# Minibinder variants against a DUF4180 domain-containing protein from Intestinibacter

Target sequence: MNYCNLTISIEDETGVMDAICQCFEHKTKNLMIDDKYLSDEFFDLKTGLAGICMQKFISYGIKAAVVLNRYDRVNDRFYELILELNKRDDFKFFNTLVEAQNHFNLTH

Starting binder sequence: QSAEEIEEFTDFIYYFIEAYVPNPDEREKFIEKLEEMLEKLRDANEDVFFRKLLKFFLSILAYLALENKRR

All structures and binding outcomes described here were predicted by computation, and none was measured in an assay.

## 1. Lys69→Arg

Replacing the binder's Lys69 with Arg left predicted binding about the same. Neither side chain, near the end of helix 3, made steady contact with the target, and the swap conserved the positive charge. The starting design remained the parent sequence.

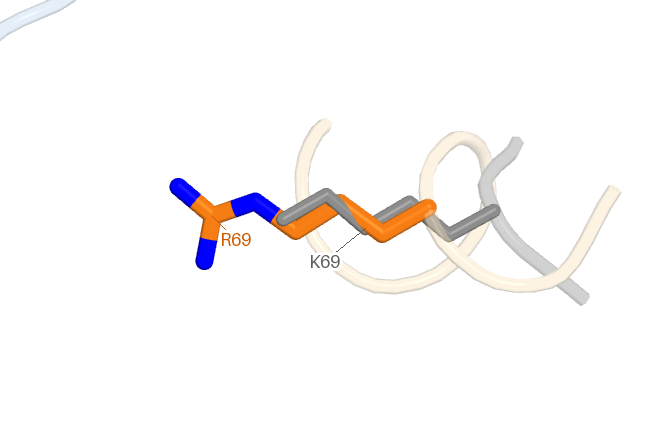
Lys69→Arg, with the old side chain in gray and the new one in orange; target residues, blue in these close-ups, are too distant to be drawn here. In every panel, a dashed line is a polar contact in that particular model; the text counts only contacts that most of the models share.

## 2. Ala62→Asp/Arg71→Gln

This pair of replacements was predicted to strengthen binding. Ala62, on binder helix 3, had only grazed the target's Arg88, whereas Asp62 formed a salt bridge with it. Position 71, at the binder's tail, had no stable contact before or after. The binder's Glu5 also gained a hydrogen bond to target Asn75. The new charge pair is a plausible explanation, although neither replacement was tested alone. Both were carried forward.

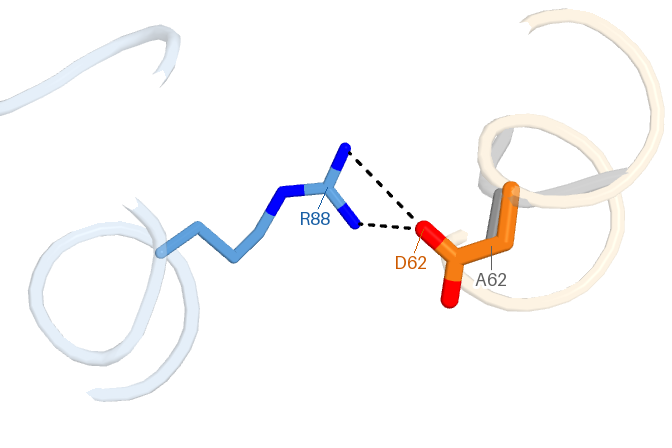
Ala62→Asp beside the target's Arg88.

## 3. Phe16→Tyr

Predicted affinity fell sharply with Phe16→Tyr. On binder helix 1, Phe16 had rested against the target's Gln55, but the variant could not be placed on the target with confidence. Tyrosine adds only a hydroxyl, so the site may lack room or a hydrogen-bond partner for that group. Phe16 was retained.

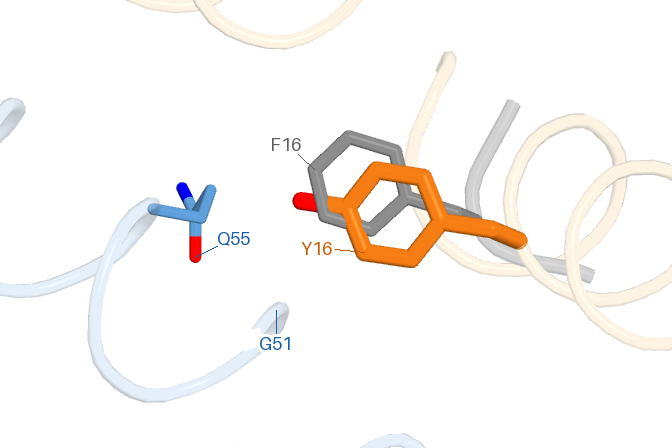
Phe16→Tyr with the target's Gly51 and Gln55.

## 4. Asn68→Phe/Lys69→Arg

Computed binding went down for this variant, and it was dropped. The binder's Asn68, late in helix 3, had hydrogen-bonded to the backbone of target Ile58. A phenyl ring cannot make that bond, and Phe68 lay against target Ser59 instead. Position 69 stayed clear of the target. Since Lys69→Arg alone had been neutral in the starting design, the lost hydrogen bond is the likelier cause.

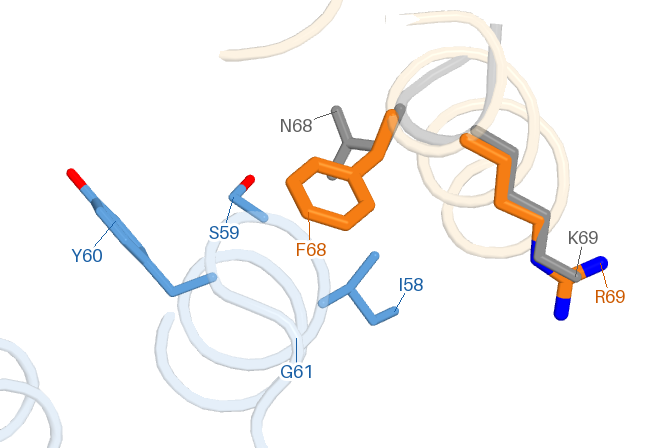
Asn68→Phe/Lys69→Arg with the target's Ile58, Ser59, Tyr60 and Gly61.

## 5. Phe57→Lys

Phe57→Lys was predicted to weaken binding greatly and was not kept. Phe57, on binder helix 3, had covered the target's Gly51, and the lysine variant had no reliable binding pose. Glycine leaves an open patch on a helix that a broad ring can fill. A flexible, charged side chain probably covered it poorly and was costly to bury.

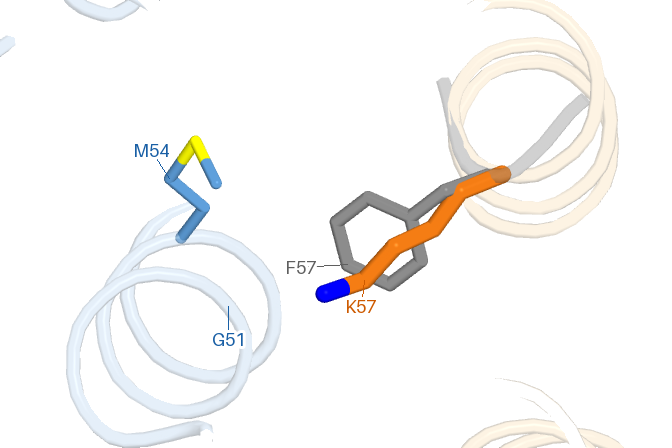
Phe57→Lys, laid onto the earlier design's pose, with the target's Gly51 and Met54.

## 6. Phe50→Glu

The Phe50→Glu variant was predicted to bind far more weakly. Phe50, early in binder helix 3, had nestled against the target's Leu45, Arg77 and Glu80; with glutamate, the binder's position became uncertain. Although Arg77 might seem to invite an acid, the site probably needed a nonpolar surface against the leucine and the hydrocarbon parts of the two charged residues. Target Glu80 may also have repelled the new charge. The parent sequence stood.

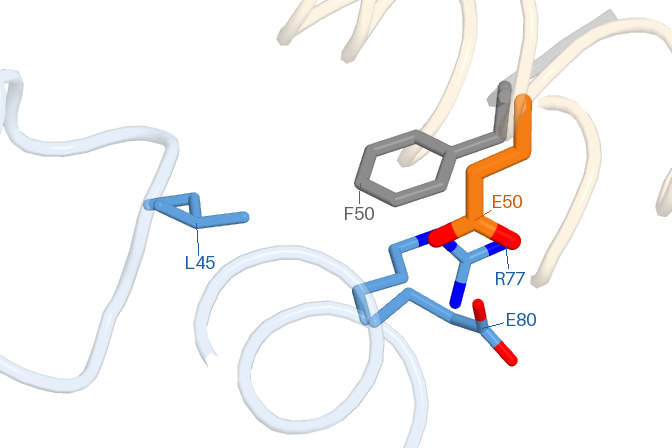
Phe50→Glu with the target's Leu45, Arg77 and Glu80.

## 7. Glu8→Ala

With Glu8→Ala, predicted affinity rose markedly. Glu8, on binder helix 1, had leaned on the target's Lys46 without forming a salt bridge, and alanine preserved the contact. The binder's Glu5 now also lay against Lys46, while the binder's Glu46 gained a salt bridge to target Arg77. The smaller, helix-favoring residue may have let the binder settle more closely without giving up a useful charge pair. This variant became the parent sequence.

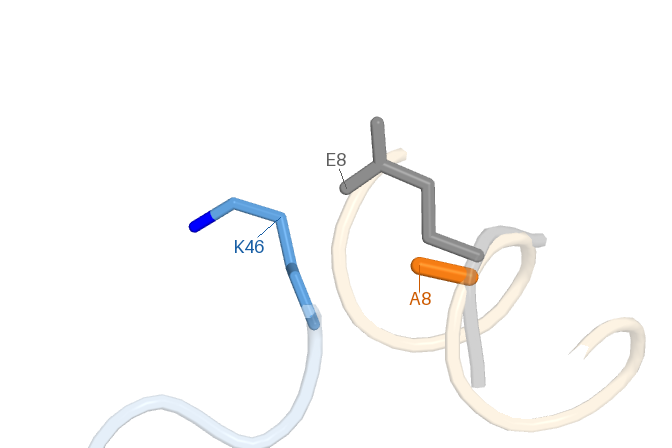
Glu8→Ala next to the target's Lys46.

## 8. Ala65→Met

Computed binding went up with Ala65→Met. The alanine on binder helix 3 had scarcely reached the target's Ile58, whereas methionine packed against both Ile58 and target Asp90. Its long, flexible, nonpolar side chain probably filled space that a methyl group had left empty. Met65 was carried forward.

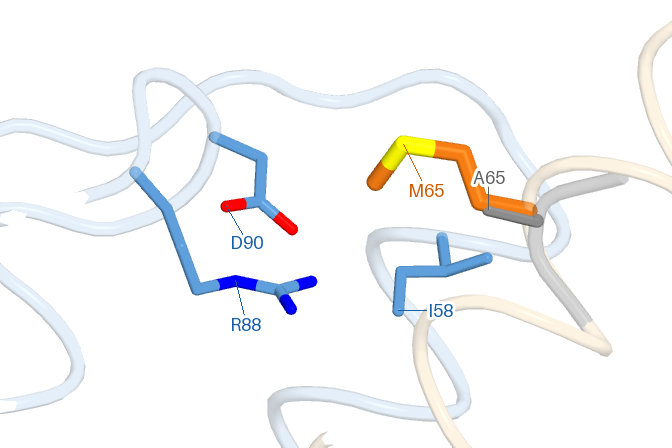
Ala65→Met with the target's Ile58, Arg88 and Asp90.

## 9. Tyr20→Glu

Tyr20→Glu was predicted to weaken binding substantially. Tyr20, on binder helix 1, had lain against the target's Gln55. Glutamate kept that contact and added a hydrogen bond, and the binder's Leu61 also met Gln55, but the salt bridge from binder Arg51 to target Glu80 disappeared. A hydrogen bond that competes with water may have been poor compensation for the broad aromatic surface. Tyr20 stayed.

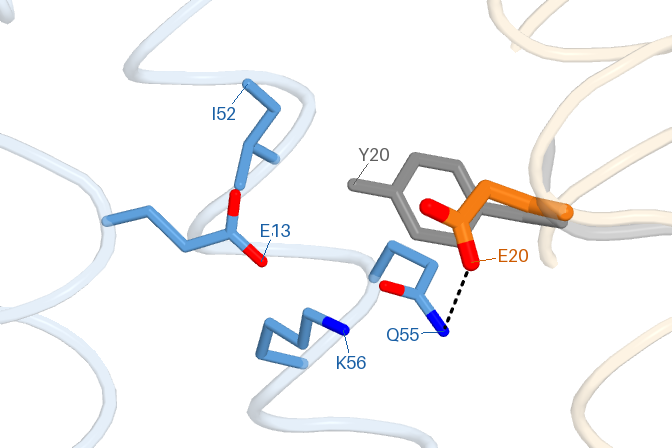
Tyr20→Glu with the target's Glu13, Ile52, Gln55 and Lys56.

## 10. Ser59→Lys/Lys69→Arg

Predicted affinity was essentially unchanged by these two replacements. Both binder positions lay on helix 3, and neither engaged the target consistently in either form. The binder's Lys55 no longer sat close to the like-charged target Lys87, but this brought no evident benefit. Neither replacement was adopted.

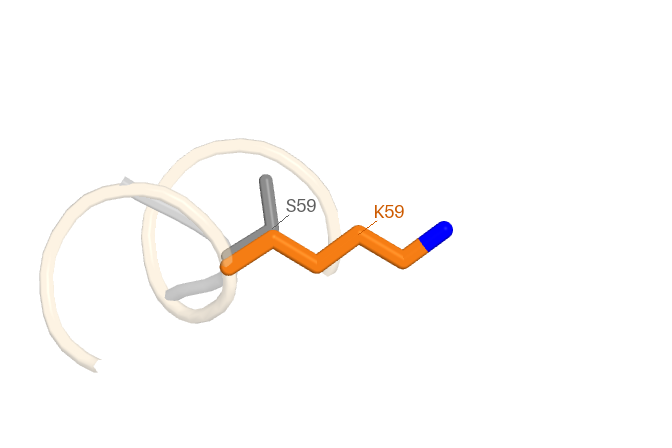
Ser59→Lys, with no target residue near enough to be drawn.

## 11. Lys69→Arg

Applied alone to the current parent sequence, Lys69→Arg again made no appreciable difference to computed binding. The binder's Leu54 picked up a contact with target Glu84, but position 69 itself still had no steady partner. Lysine was retained.

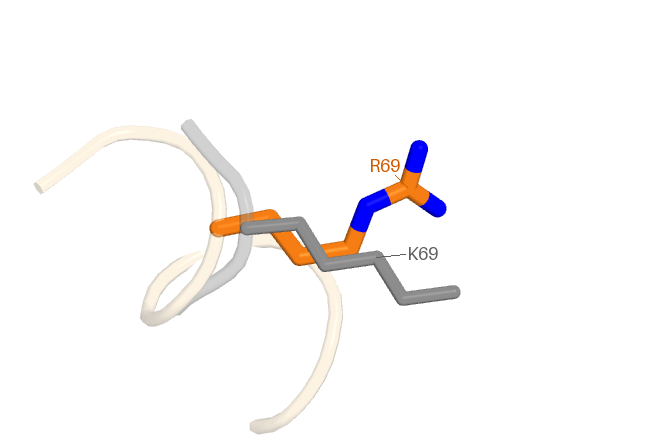
Lys69→Arg, with no target residue within drawing range.

## 12. Glu46→Asn

The binder was predicted to bind more weakly with Glu46→Asn. Its Glu46, at the start of helix 3, had formed a salt bridge with target Arg77, which the shorter, neutral asparagine only brushed. Binder Leu54 gained a contact with target Glu84, apparently too little to compensate. The result suggests that the charge pair that appeared with Glu8→Ala was useful, and Glu46 was kept.

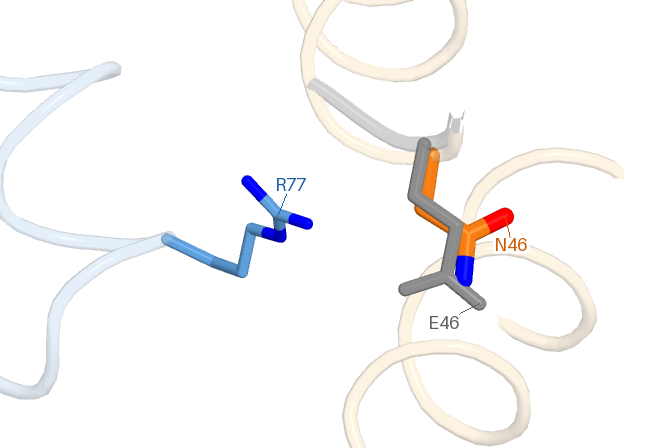
Glu46→Asn beside the target's Arg77.

## 13. Ala3→Asp/Tyr20→Glu

Computed binding went down steeply for this combination, which was discarded. Near the start of binder helix 1, Ala3 had made no lasting contact, while Asp3 formed a salt bridge with target Arg77. However, the binder's Ser2 lost its hydrogen bond to that arginine. Glu20 again touched and hydrogen-bonded to target Gln55, and binder Leu61 again contacted that glutamine. Tyr20→Glu had caused a large predicted loss alone, so it probably dominated here, and the value of Asp3 remained unresolved.

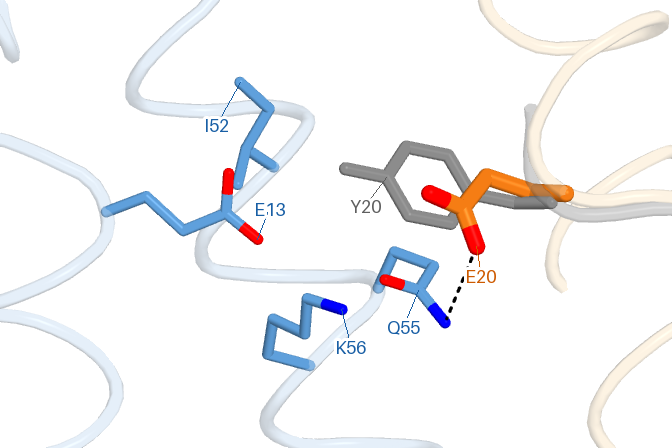
Tyr20→Glu in the Ala3→Asp/Tyr20→Glu variant, with the target's Glu13, Ile52, Gln55 and Lys56.

## 14. Phe16→Gln

Predicted affinity fell a long way with Phe16→Gln. Glutamine still contacted the target's Gln55, but the surrounding interface shifted. The binder's Tyr20, Phe57 and Leu58 gained contacts with target Lys56, Met54 and Arg88, respectively. Meanwhile, binder Phe12 left target Gly48, binder Leu61 left target Met54, and binder Arg51 lost its bridge to target Glu80. Tyrosine and glutamine both brought a polar group to position 16, suggesting that the site preferred a wholly nonpolar side chain. Phe16 remained.

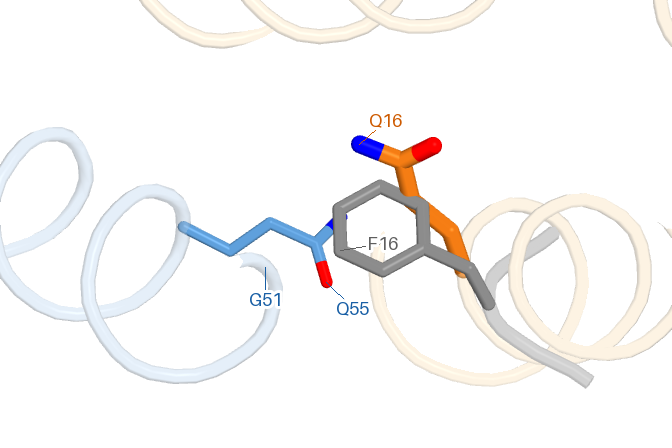
Phe16→Gln with the target's Gly51 and Gln55.

## 15. Phe50→Asp

Phe50→Asp was predicted to weaken binding severely and was set aside. As with glutamate, no dependable pose emerged to replace the one in which the ring met target Leu45, Arg77 and Glu80. The similar results for two acids of different length suggest that the difficulty lay in trading the ring for a negative charge.

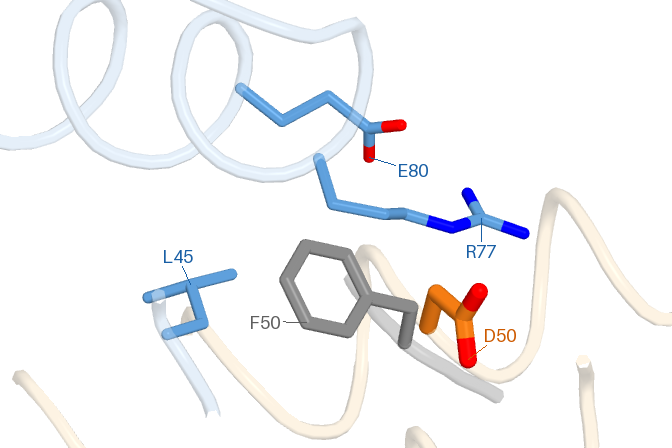
Phe50→Asp, laid onto the earlier design's pose, with the target's Leu45, Arg77 and Glu80.

## 16. Tyr20→Glu/Leu64→Ile

This variant was predicted to bind much more weakly than the parent sequence and was not carried forward. Glu20 made the same contacts with target Gln55 as before. On binder helix 3, Leu64 had skimmed target Gln55 and Ile58, and Ile64 was just as loosely placed against target Gln55 and Ser59.

Elsewhere, binder Phe57 and Leu61 gained contacts with target Met54 and Gln55, and binder Glu5 was no longer near the like-charged target Asp44. The bridge from binder Arg51 to target Glu80 was lost, as was binder Met65's contact with target Asp90. Removing the Tyr20 ring could account for the outcome, leaving the effect of Ile64 unknown.

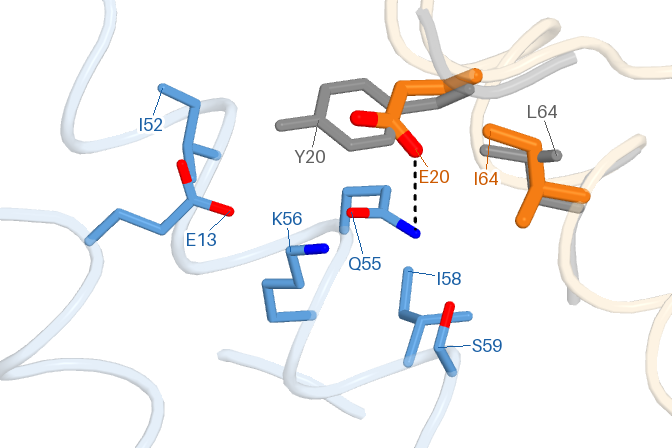
Tyr20→Glu/Leu64→Ile with target residues including Gln55, Lys56, Ile58 and Ser59.

## 17. Lys55→Ala

Computed binding held roughly level with Lys55→Ala. The binder's Lys55, on helix 3, had sat near the target's Lys87, and alanine removed that like-charge pairing without making a contact of its own. The bridge from binder Arg51 to target Glu80 was also lost. The two effects may have cancelled, or both may have been minor. The parent sequence was unchanged.

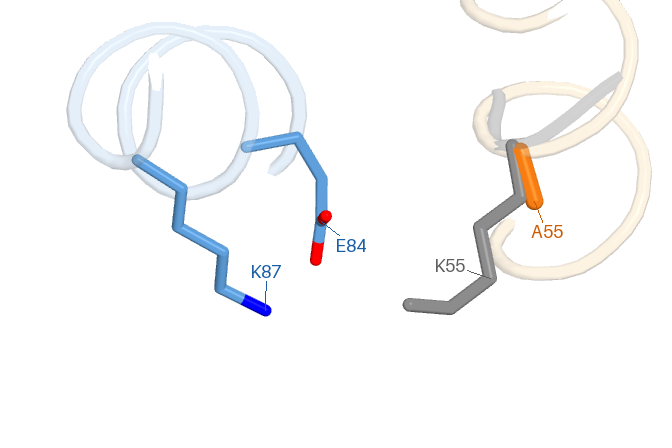
Lys55→Ala with the target's Glu84 and Lys87.

## 18. Glu4→Gln

Glu4→Gln had no clear effect on predicted affinity. Glu4, on binder helix 1, had made only glancing contact with target Lys46, and glutamine made no steady contact. The charge probably contributed little at this peripheral position, and the replacement was not adopted.

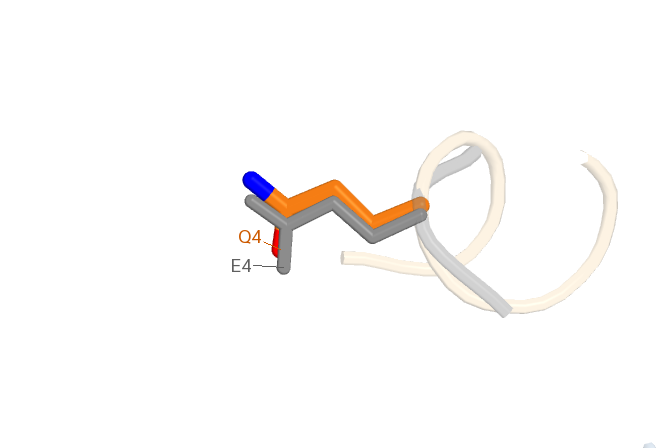
Glu4→Gln, with no target residue close enough to be drawn.

## The resulting design and what the predictions favor

The best design carried Glu8→Ala/Ala62→Asp/Ala65→Met/Arg71→Gln. It had a confidently modelled interface and was predicted to bind far more tightly than the starting design.

Final binder sequence: QSAEEIEAFTDFIYYFIEAYVPNPDEREKFIEKLEEMLEKLRDANEDVFFRKLLKFFLSILDYLMLENKRQ

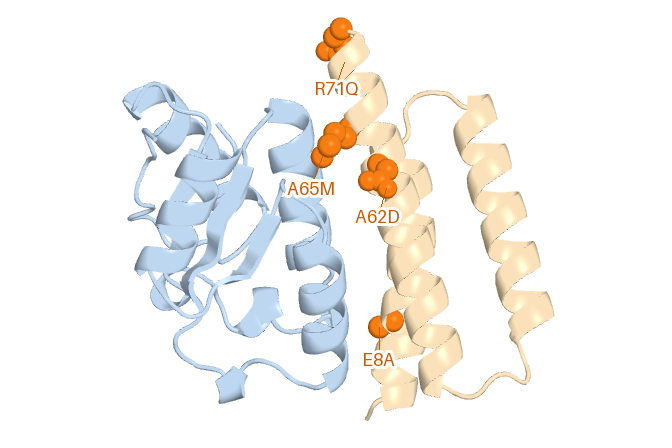
The final complex, with the target in pale blue, the binder in pale orange and the side chains that differ from the start as orange spheres.

The predictions favor an aromatic center on binder helices 1 and 3: Phe16 and Tyr20 against target Gln55, Phe57 over target Gly51, and Phe50 against target Leu45, Arg77 and Glu80. The binder's Phe12, Leu54, Leu58 and Leu61 extended this surface but were never varied.

Around that center, the predictions favor a small residue at binder position 8, beside target Lys46, and a longer nonpolar one at 65, against target Ile58. They support an acid at binder position 46 for target Arg77. With less certainty, because these positions changed only in pairs, they also support an acid at 62 for target Arg88 and a hydrogen-bond partner at 68 for the target's Ile58 backbone.

The replacements tried at binder positions 4, 55, 59 and 69 offered no predicted gain. The main thing to avoid is a charged or more polar residue at binder position 16, 20, 50 or 57. Every such variant lost heavily in predicted affinity, even when it gained a hydrogen bond or a salt bridge.